# A nanobody against an Aeromonas nucleotidyltransferase domain

Let us begin with a phenylalanine. It sat on one of the target's helices, among aliphatic side chains and a ring of charged residues, and the starting nanobody reached it with its long CDR3 loop. The target was a nucleotidyltransferase domain-containing protein from Aeromonas.

The target sequence: MHDNTIKIISCRLFGSLARGDNDKYSDMDVLIVIDIESSQHEKIKKLARKMGVSHDADISIYTRRRIFDMFNTGHLFAWHIYLESVPYFKGHEDPWFNCLERPRAYLEAKADTDQFLNILEDSLHALISGSNHIFEAGIAHMALRNIGMIQSYVHSKTPNFSRYSIMHLPSTIAPPISNESYELLLNCRRASKRGSSTLLPNKDTILDILLPLRDWIKKMRVNNEIQN

The starting nanobody: QVQLQESGGGLVQAGGSLRLSCAASGRTSRIYEMGWFRQAPGKEREFVAAVTRSGGSTYYADSVKGRFTISRDNAKNTVFLQMNSLKPEDTAVYYCAGSDPFLGRLYNDEPDYWGKGTQVTVSS

Co-folded model of the target and the binder:
């Protein structure tokens, strides 16, 4: 019989709600760690809800072995939960998680930065070639957000997982984009993933935001080769 | 957009081997992690294996570790699943999957891109 009994060994809150920098659009991010792999993820989610996990929670389920593998490869998600996660249920100890050692060093910064620069450049090319500007602005936001997290690790060895980490980079490497323009890109990302319910910028506005990034991409590729 | 196309499924006897392939096309620069999921009749879809774009990290479900090997050829935008020592319990539709890169949040175990699936049937 390979129908294993499901055992939840850790339930943790992470992300903006754990950091305390959430807004009205923020998801409630919940990590559930199970002991033995199970294909019964919907049953596990139902069990978590019966235990008191919010129905609004974005629940992700991993075995402890998969979490351990991420720690051993220095994956940024391991850094995220190590640095920021808290037990979901107040007053409960999490002895398994508390015994985890610091993740290994994140060694993929150069390759990952280059990938997100490629994504950003591809998005700009697609926009110029007639692709949907709301979709492409959303992709550009996703790329910028990830570059911010990676570069925050590179410059401080403590990654910053805030959606605004790119805006807080040193002025020598920060992109030439205002907070207001960055928020417009974020709104395009939300609309692309969830459908439109807000006033969205036109194509010329998106072009004005993204075209200046072409020179910044070139500068970042040079910095990425030298500093990483 | 990204399109994923599986090949290599089929019928094989227990103890045999199959090699699945998944070719990605379109905006492939967006794919960070690629992998395989499977769904047996009457069961939920389950994770099988994944590999990062760099190839530096591979992940396997416990039920396939030591028997299955995932690999990736970025020049061809293709991921492979070498399945050895197949068991009747491995019978399922195998789906190629890929994720947008987002390095600082929990992977939701819900990939952003899916193939149509390929049937693997292991006879006893």

Every structure and every verdict on binding here came from prediction, and nothing was measured. Numbering runs sequentially along each chain and follows no antibody scheme.

Our phenylalanine was the target's Phe116, touched by the nanobody's Pro101 and Leu103. CDR1 lay along the target's Gln115, Asp122 and Glu136, while the framework faced the region around its Glu37 and Arg66. A script edited the nanobody, and each candidate was compared with the best design so far, the incumbent.

## The central helices and CDR3

The first candidate combined p.Tyr32Phe with p.Arg53Met, and it ranked far worse. In CDR1, Tyr32 had rested on the target's Asp112, and in CDR2, Arg53 had rested on its Gln115. With both changed, the nanobody could not be placed reliably. Each edit removed a polar group beside a polar target residue, a possible cost, but we could not divide the blame.

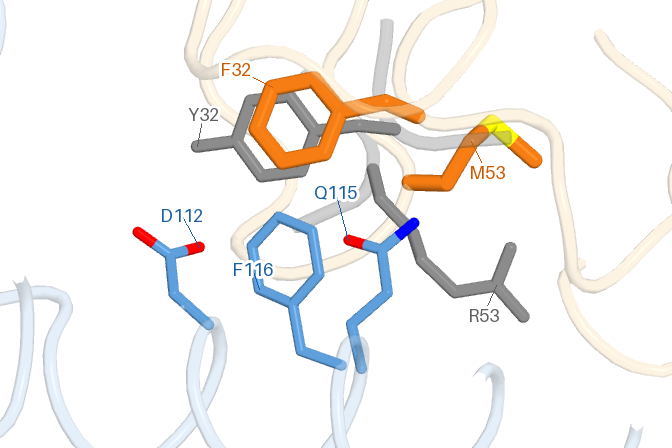
Edits p.Tyr32Phe and p.Arg53Met near the target's Asp112, Gln115 and Phe116, with old side chains gray, new ones orange and target residues blue. Each close-up shows one of several predicted models, with close polar atoms joined by dashes; the text goes by what most predictions agree on, which may be fewer bonds.

With p.Pro101Asn and p.Leu106Gly, both in CDR3, the ranking stayed about level. Pro101 had touched the target's Phe116 and Met142 and made a backbone hydrogen bond to Asn146. Asparagine kept Met142 and a hydrogen bond to Asn146 but left Phe116. Glycine, lacking a side chain, only grazed the target's Tyr62, where leucine had packed. Gains and losses elsewhere may have balanced out, and the starting design stayed in place.

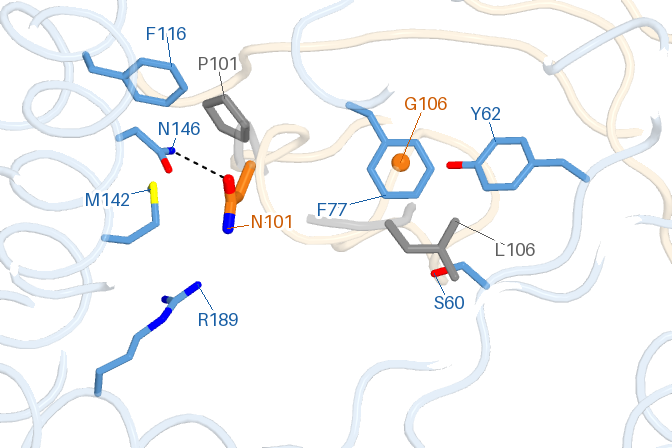
Edits p.Pro101Asn and p.Leu106Gly with the target's Tyr62, Phe116, Met142 and Asn146.

Then came p.Arg30Leu with p.Leu106Phe, and the modelled interface improved. In CDR1, Arg30 had lain across the target's Ile119, Phe135 and Ile139, whereas leucine touched only Ile139 but brought no charge to that greasy patch. In CDR3, Phe106 kept leucine's contact with the target's Tyr62, added a backbone hydrogen bond to it, and reached Met70, His75 and Phe77. A broad ring plausibly suited those largely aromatic neighbours, though either edit could have contributed. Both were carried forward in the new incumbent.

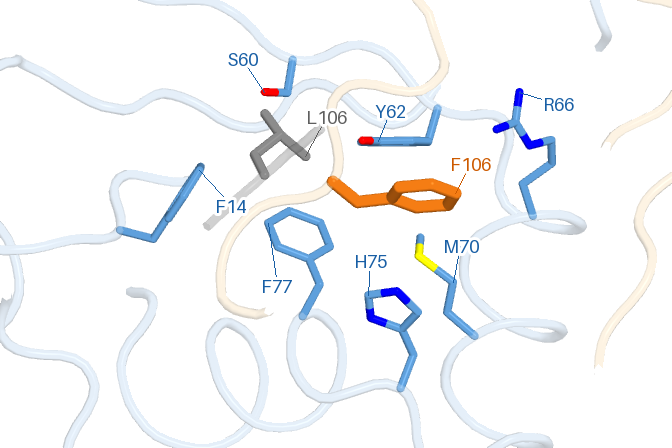
Edit p.Leu106Phe among the target's Tyr62, Met70, His75 and Phe77.

The pairing of p.Leu30Ile and p.Gly104Ser underperformed badly in silico. Leu30 had touched the target's Ile139, and the backbone of Gly104 had hydrogen-bonded to its His80; now no dependable pose emerged. Isoleucine branches next to the backbone, and serine cannot adopt every conformation open to glycine, so either might have strained its loop.

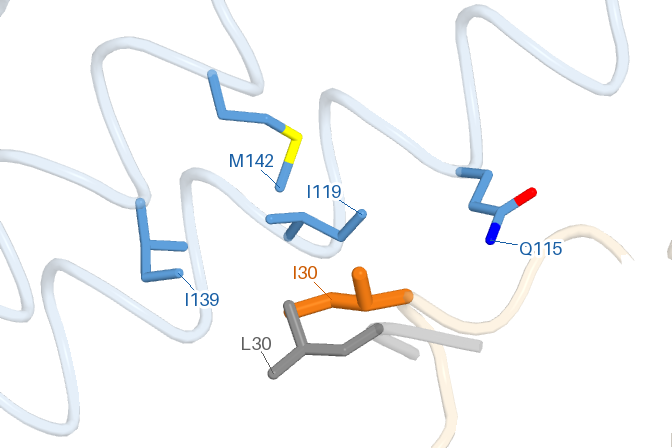
Edit p.Leu30Ile, laid onto the incumbent's pose, near the target's Ile119, Ile139 and Met142.

A candidate carrying p.Leu30Thr and p.Phe102Met was predicted to bind far worse. Its placement was too uncertain to tell us what became of Leu30's contact with the target's Ile139, or Phe102's with Arg145 and Met149. Threonine, like isoleucine, is beta-branched, which hinted that position 30 disliked that shape. Replacing a rigid CDR3 ring with a flexible chain was an equally possible cause.

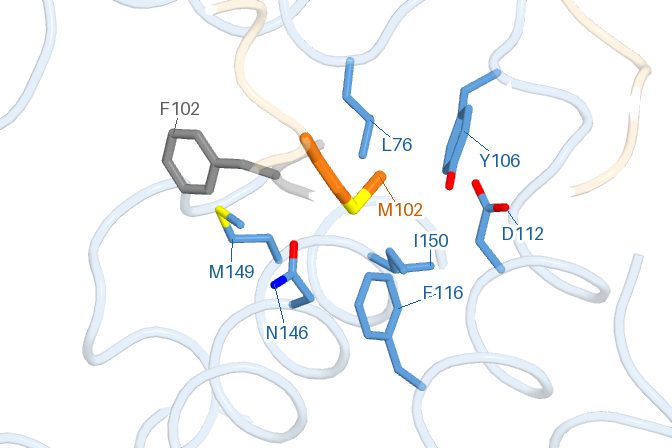
Edit p.Phe102Met with the target's Leu76, Phe116, Met149 and Ile150.

## The charged rim and the loops beside it

Under p.Tyr59Glu and p.Tyr107Asp, the modelled interface deteriorated. Tyr59 of CDR2 had packed against the target's Asp69 and Met70. Glutamate instead found a salt bridge to Arg66 and a hydrogen bond to Thr63, but it also approached the like-charged Glu37. In CDR3, Tyr107 had only brushed the target's Tyr62, and aspartate held no stable contact. The pose shifted, and the nanobody's Tyr32 lost the target's Asp112. The new salt bridge apparently did not repay those losses.

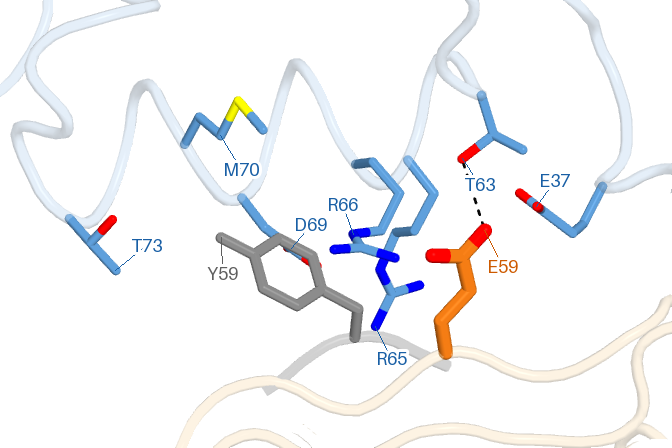
Edit p.Tyr59Glu beside the target's Glu37, Thr63, Arg66, Asp69 and Met70.

The next candidate, p.Arg27Leu with p.Leu103Ile, ranked worse. Arg27 of CDR1 had formed a salt bridge with the target's Glu136, which leucine could not replace; it merely skimmed Phe135. In CDR3, Ile103 preserved leucine's contacts with the target's Leu76, Asp112, Phe116 and Ile150, and the backbone bond to Asn146. The missing charge was therefore the likelier culprit, although the edits were not separated.

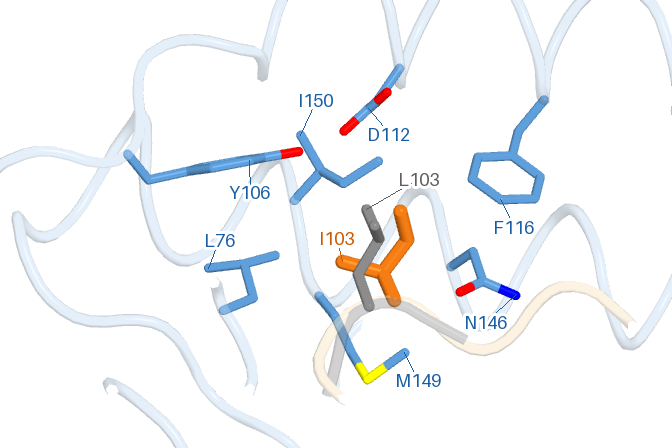
Edit p.Leu103Ile among the target's Leu76, Phe116, Asn146 and Ile150.

Together, p.Pro101Ile and p.Phe102Arg underperformed in silico. Pro101 had covered the target's Phe116, Ile119 and Met142, and isoleucine traded Met142 for Gln115. Arg102 found no lasting partner, where phenylalanine had touched the target's Arg145 and Met149. A positive charge probably fitted poorly beside an arginine and a methionine. The nanobody's Leu30 and Phe106 also lost their packing on the target's Ile139 and Tyr62, respectively.

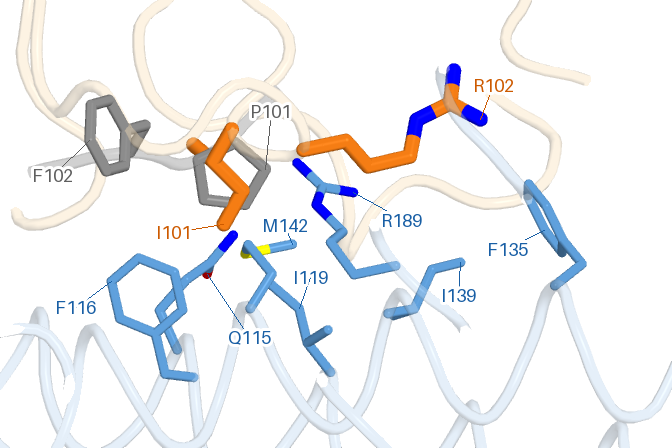
Edits p.Pro101Ile and p.Phe102Arg near the target's Gln115, Phe116, Ile119 and Met142.

On its own, p.Ser29Asp was predicted to bind worse. Ser29 of CDR1 had hydrogen-bonded to the target's Asp122 and, through its backbone, to Gln115. Aspartate lost both bonds and put a negative charge next to Asp122. Swapping a hydrogen-bond donor for a repelling charge offered a natural explanation.

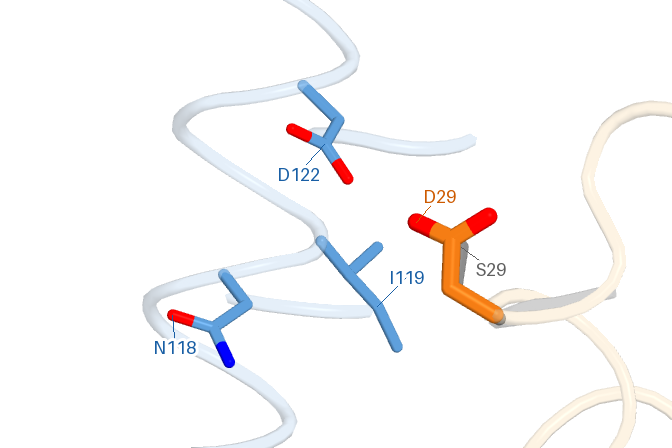
Edit p.Ser29Asp facing the target's Asn118, Ile119 and Asp122.

## CDR2 and the helix around Gln115

Two familiar edits now met, p.Arg53Met and p.Pro101Asn, and the candidate ranked far better. Arg53 had packed on the target's Gln115 and hydrogen-bonded to it, while methionine scarcely reached it. Asn101 gave up proline's contacts with the target's Phe116, Ile119 and Met142 and made no steady ones itself.

So what helped? The edited residues' own contacts did not explain it. The nanobody's Ser54, however, left the target's Glu108, settled against Ala111 and Gln115, and hydrogen-bonded to Asp112. Perhaps removing a long arginine and a rigid proline let the loops reseat. Each edit had appeared earlier without benefit, with a different partner and on the starting design, so context seemed to matter. Both entered the incumbent.

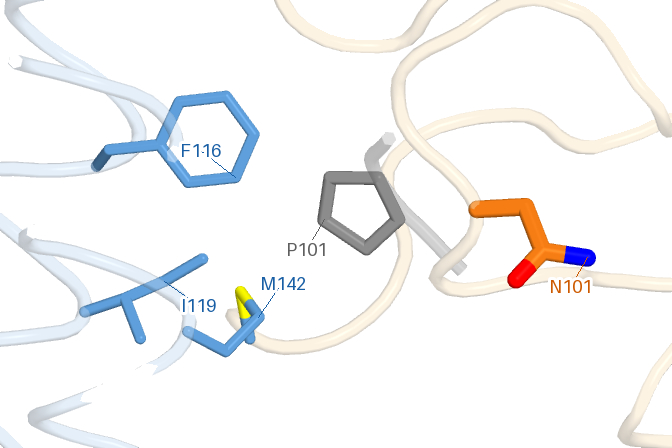
Edit p.Pro101Asn near the target's Phe116, Ile119 and Met142.

When p.Ser57Ile arrived with p.Ser99Lys, the modelled interface deteriorated sharply. In CDR2, Ser57's hydrogen bond to the target's Glu108 became simple packing by isoleucine, and neighbouring Ser54 lost its contact with the target's Gln115. Position 99, at the base of CDR3, had no stable target contact as either residue. Any harm from lysine was presumably indirect, perhaps through crowding the loop.

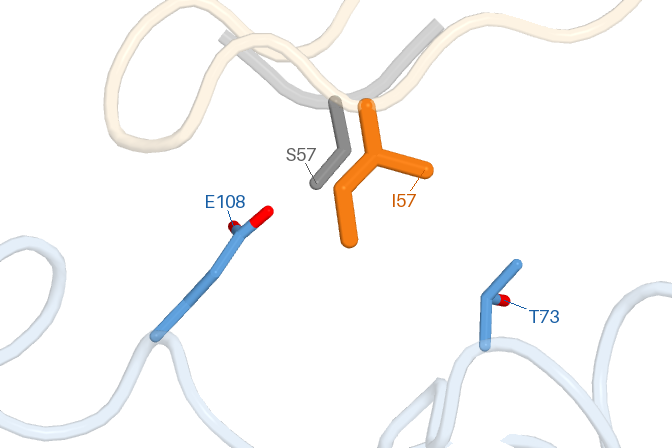
Edit p.Ser57Ile beside the target's Thr73 and Glu108.

The single edit p.Leu30Phe outperformed the incumbent in silico and was kept. Leucine had touched only the target's Ile139, whereas phenylalanine reached Phe135 as well. The ring seemed to recover part of the original arginine's reach without its charge. Nearby, the nanobody's Arg27 and Ser29 gained packing on the target's Ala126 and Asp122, although its Ile31 lost a backbone bond to Gln115.

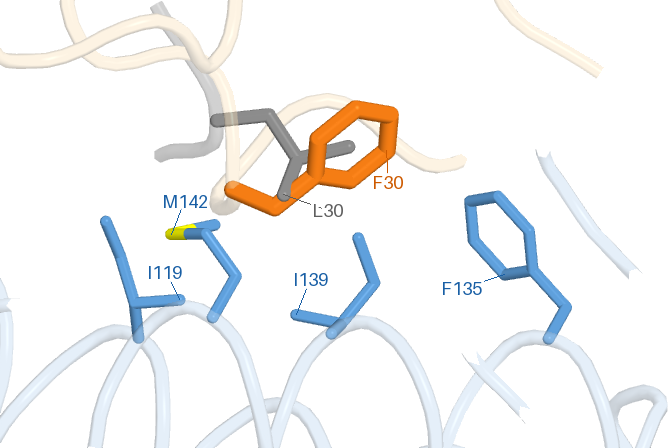
Edit p.Leu30Phe against the target's Ile119, Phe135, Ile139 and Met142.

Tried alone, p.Ser57Ile left the ranking essentially unchanged, and the incumbent stood. Once more, the hydrogen bond to the target's Glu108 gave way to packing, so that bond looked dispensable. This pointed to p.Ser99Lys, or the combination, as the source of the earlier large drop, with the caveat that position 30 had changed in between.

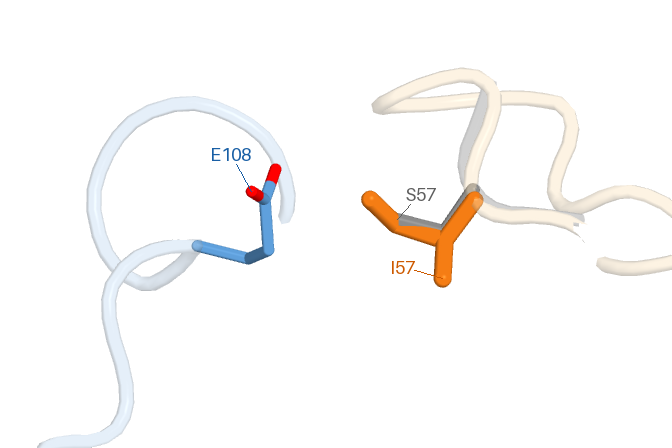
Edit p.Ser57Ile next to the target's Glu108.

## CDR1 and its acidic neighbours

With p.Arg27His, the nanobody was predicted to bind worse. Arginine had packed on the target's Ala126 and formed a salt bridge with Glu136. Histidine kept Ala126 and added Asp122, but offered Glu136 only a hydrogen bond. Since histidine is shorter and mostly neutral, this agreed with the leucine candidate in suggesting that the position needed a long, positive side chain.

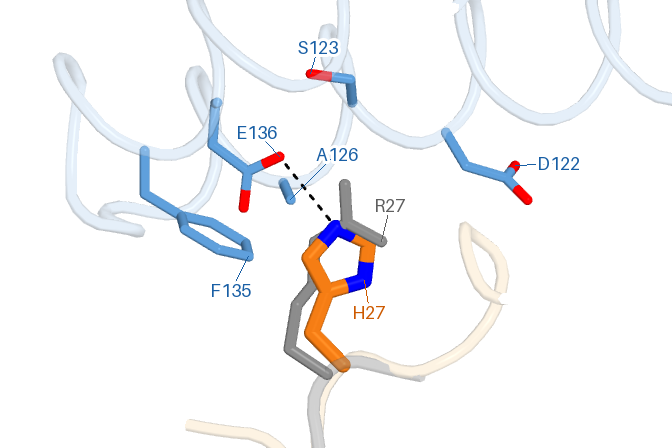
Edit p.Arg27His among the target's Asp122, Ala126 and Glu136.

The candidate bearing p.Ser29Leu ranked worse. Leucine packed on the target's Asn118, Ile119 and Asp122 and made a backbone bond to Gln115, but it gave up serine's hydrogen bond to Asp122. Aspartate had lost that same bond, so the small hydroxyl appeared to be worth more than extra contact surface.

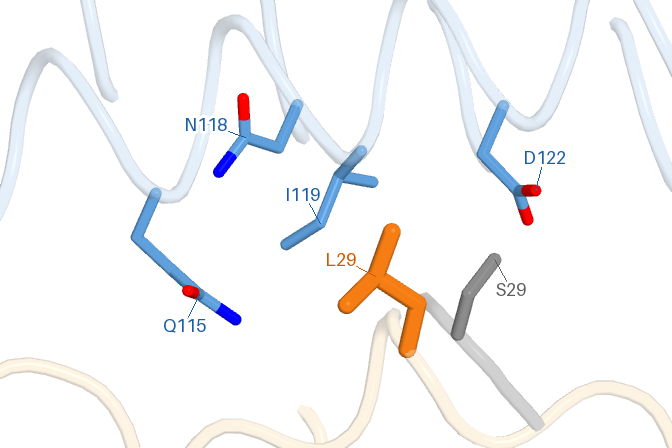
Edit p.Ser29Leu with the target's Gln115, Asn118, Ile119 and Asp122.

## What the target favored

The best design overall was the p.Leu30Phe candidate. It differed from the start by p.Arg30Phe, p.Arg53Met, p.Pro101Asn and p.Leu106Phe, ranked far better, and had a confidently predicted interface.

Its sequence: QVQLQESGGGLVQAGGSLRLSCAASGRTSFIYEMGWFRQAPGKEREFVAAVTMSGGSTYYADSVKGRFTISRDNAKNTVFLQMNSLKPEDTAVYYCAGSDNFLGRFYNDEPDYWGKGTQVTVSS

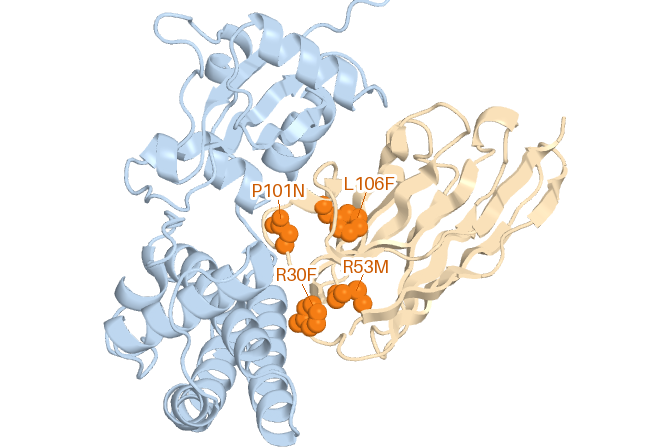
The final complex, with the target pale blue, the nanobody pale orange and side chains that differ from the start as orange spheres.

Notice that CDR3 sat differently in this model. Phe102 now occupied Leu103's original place against the target's Leu76, Phe116 and Ile150, while Leu103 lay against Leu76, His80, Met149 and Phe161. Met53, Asn101 and Phe106 made no notable target contacts, so any benefit from them may have come through loop shape.

The predictions thus favored hydrophobic side chains at nanobody positions 102 and 103, with a ring on the phenylalanine where we began. In CDR1 they favored arginine at 27 for the target's Glu136, serine at 29 for Asp122, and phenylalanine at 30 for Phe135 and Ile139. The nanobody's Tyr32 and Ser54 supplied hydroxyls to the target's Asp112. Around this core, the nanobody's Asp100 paired with the target's Arg189 and Lys193, and its Arg105 with the target's Asp29 and Asp58, though those salt bridges were never tested by an edit of their own.

The clearest things to avoid, by these predictions, were an acid or a bulky hydrophobe at nanobody position 29 and the loss of the positive charge at 27. On the weaker evidence of paired edits, they also disfavored beta-branching at 30, acids at 59 and 107, lysine at 99, and replacing Tyr32, Phe102 or Gly104.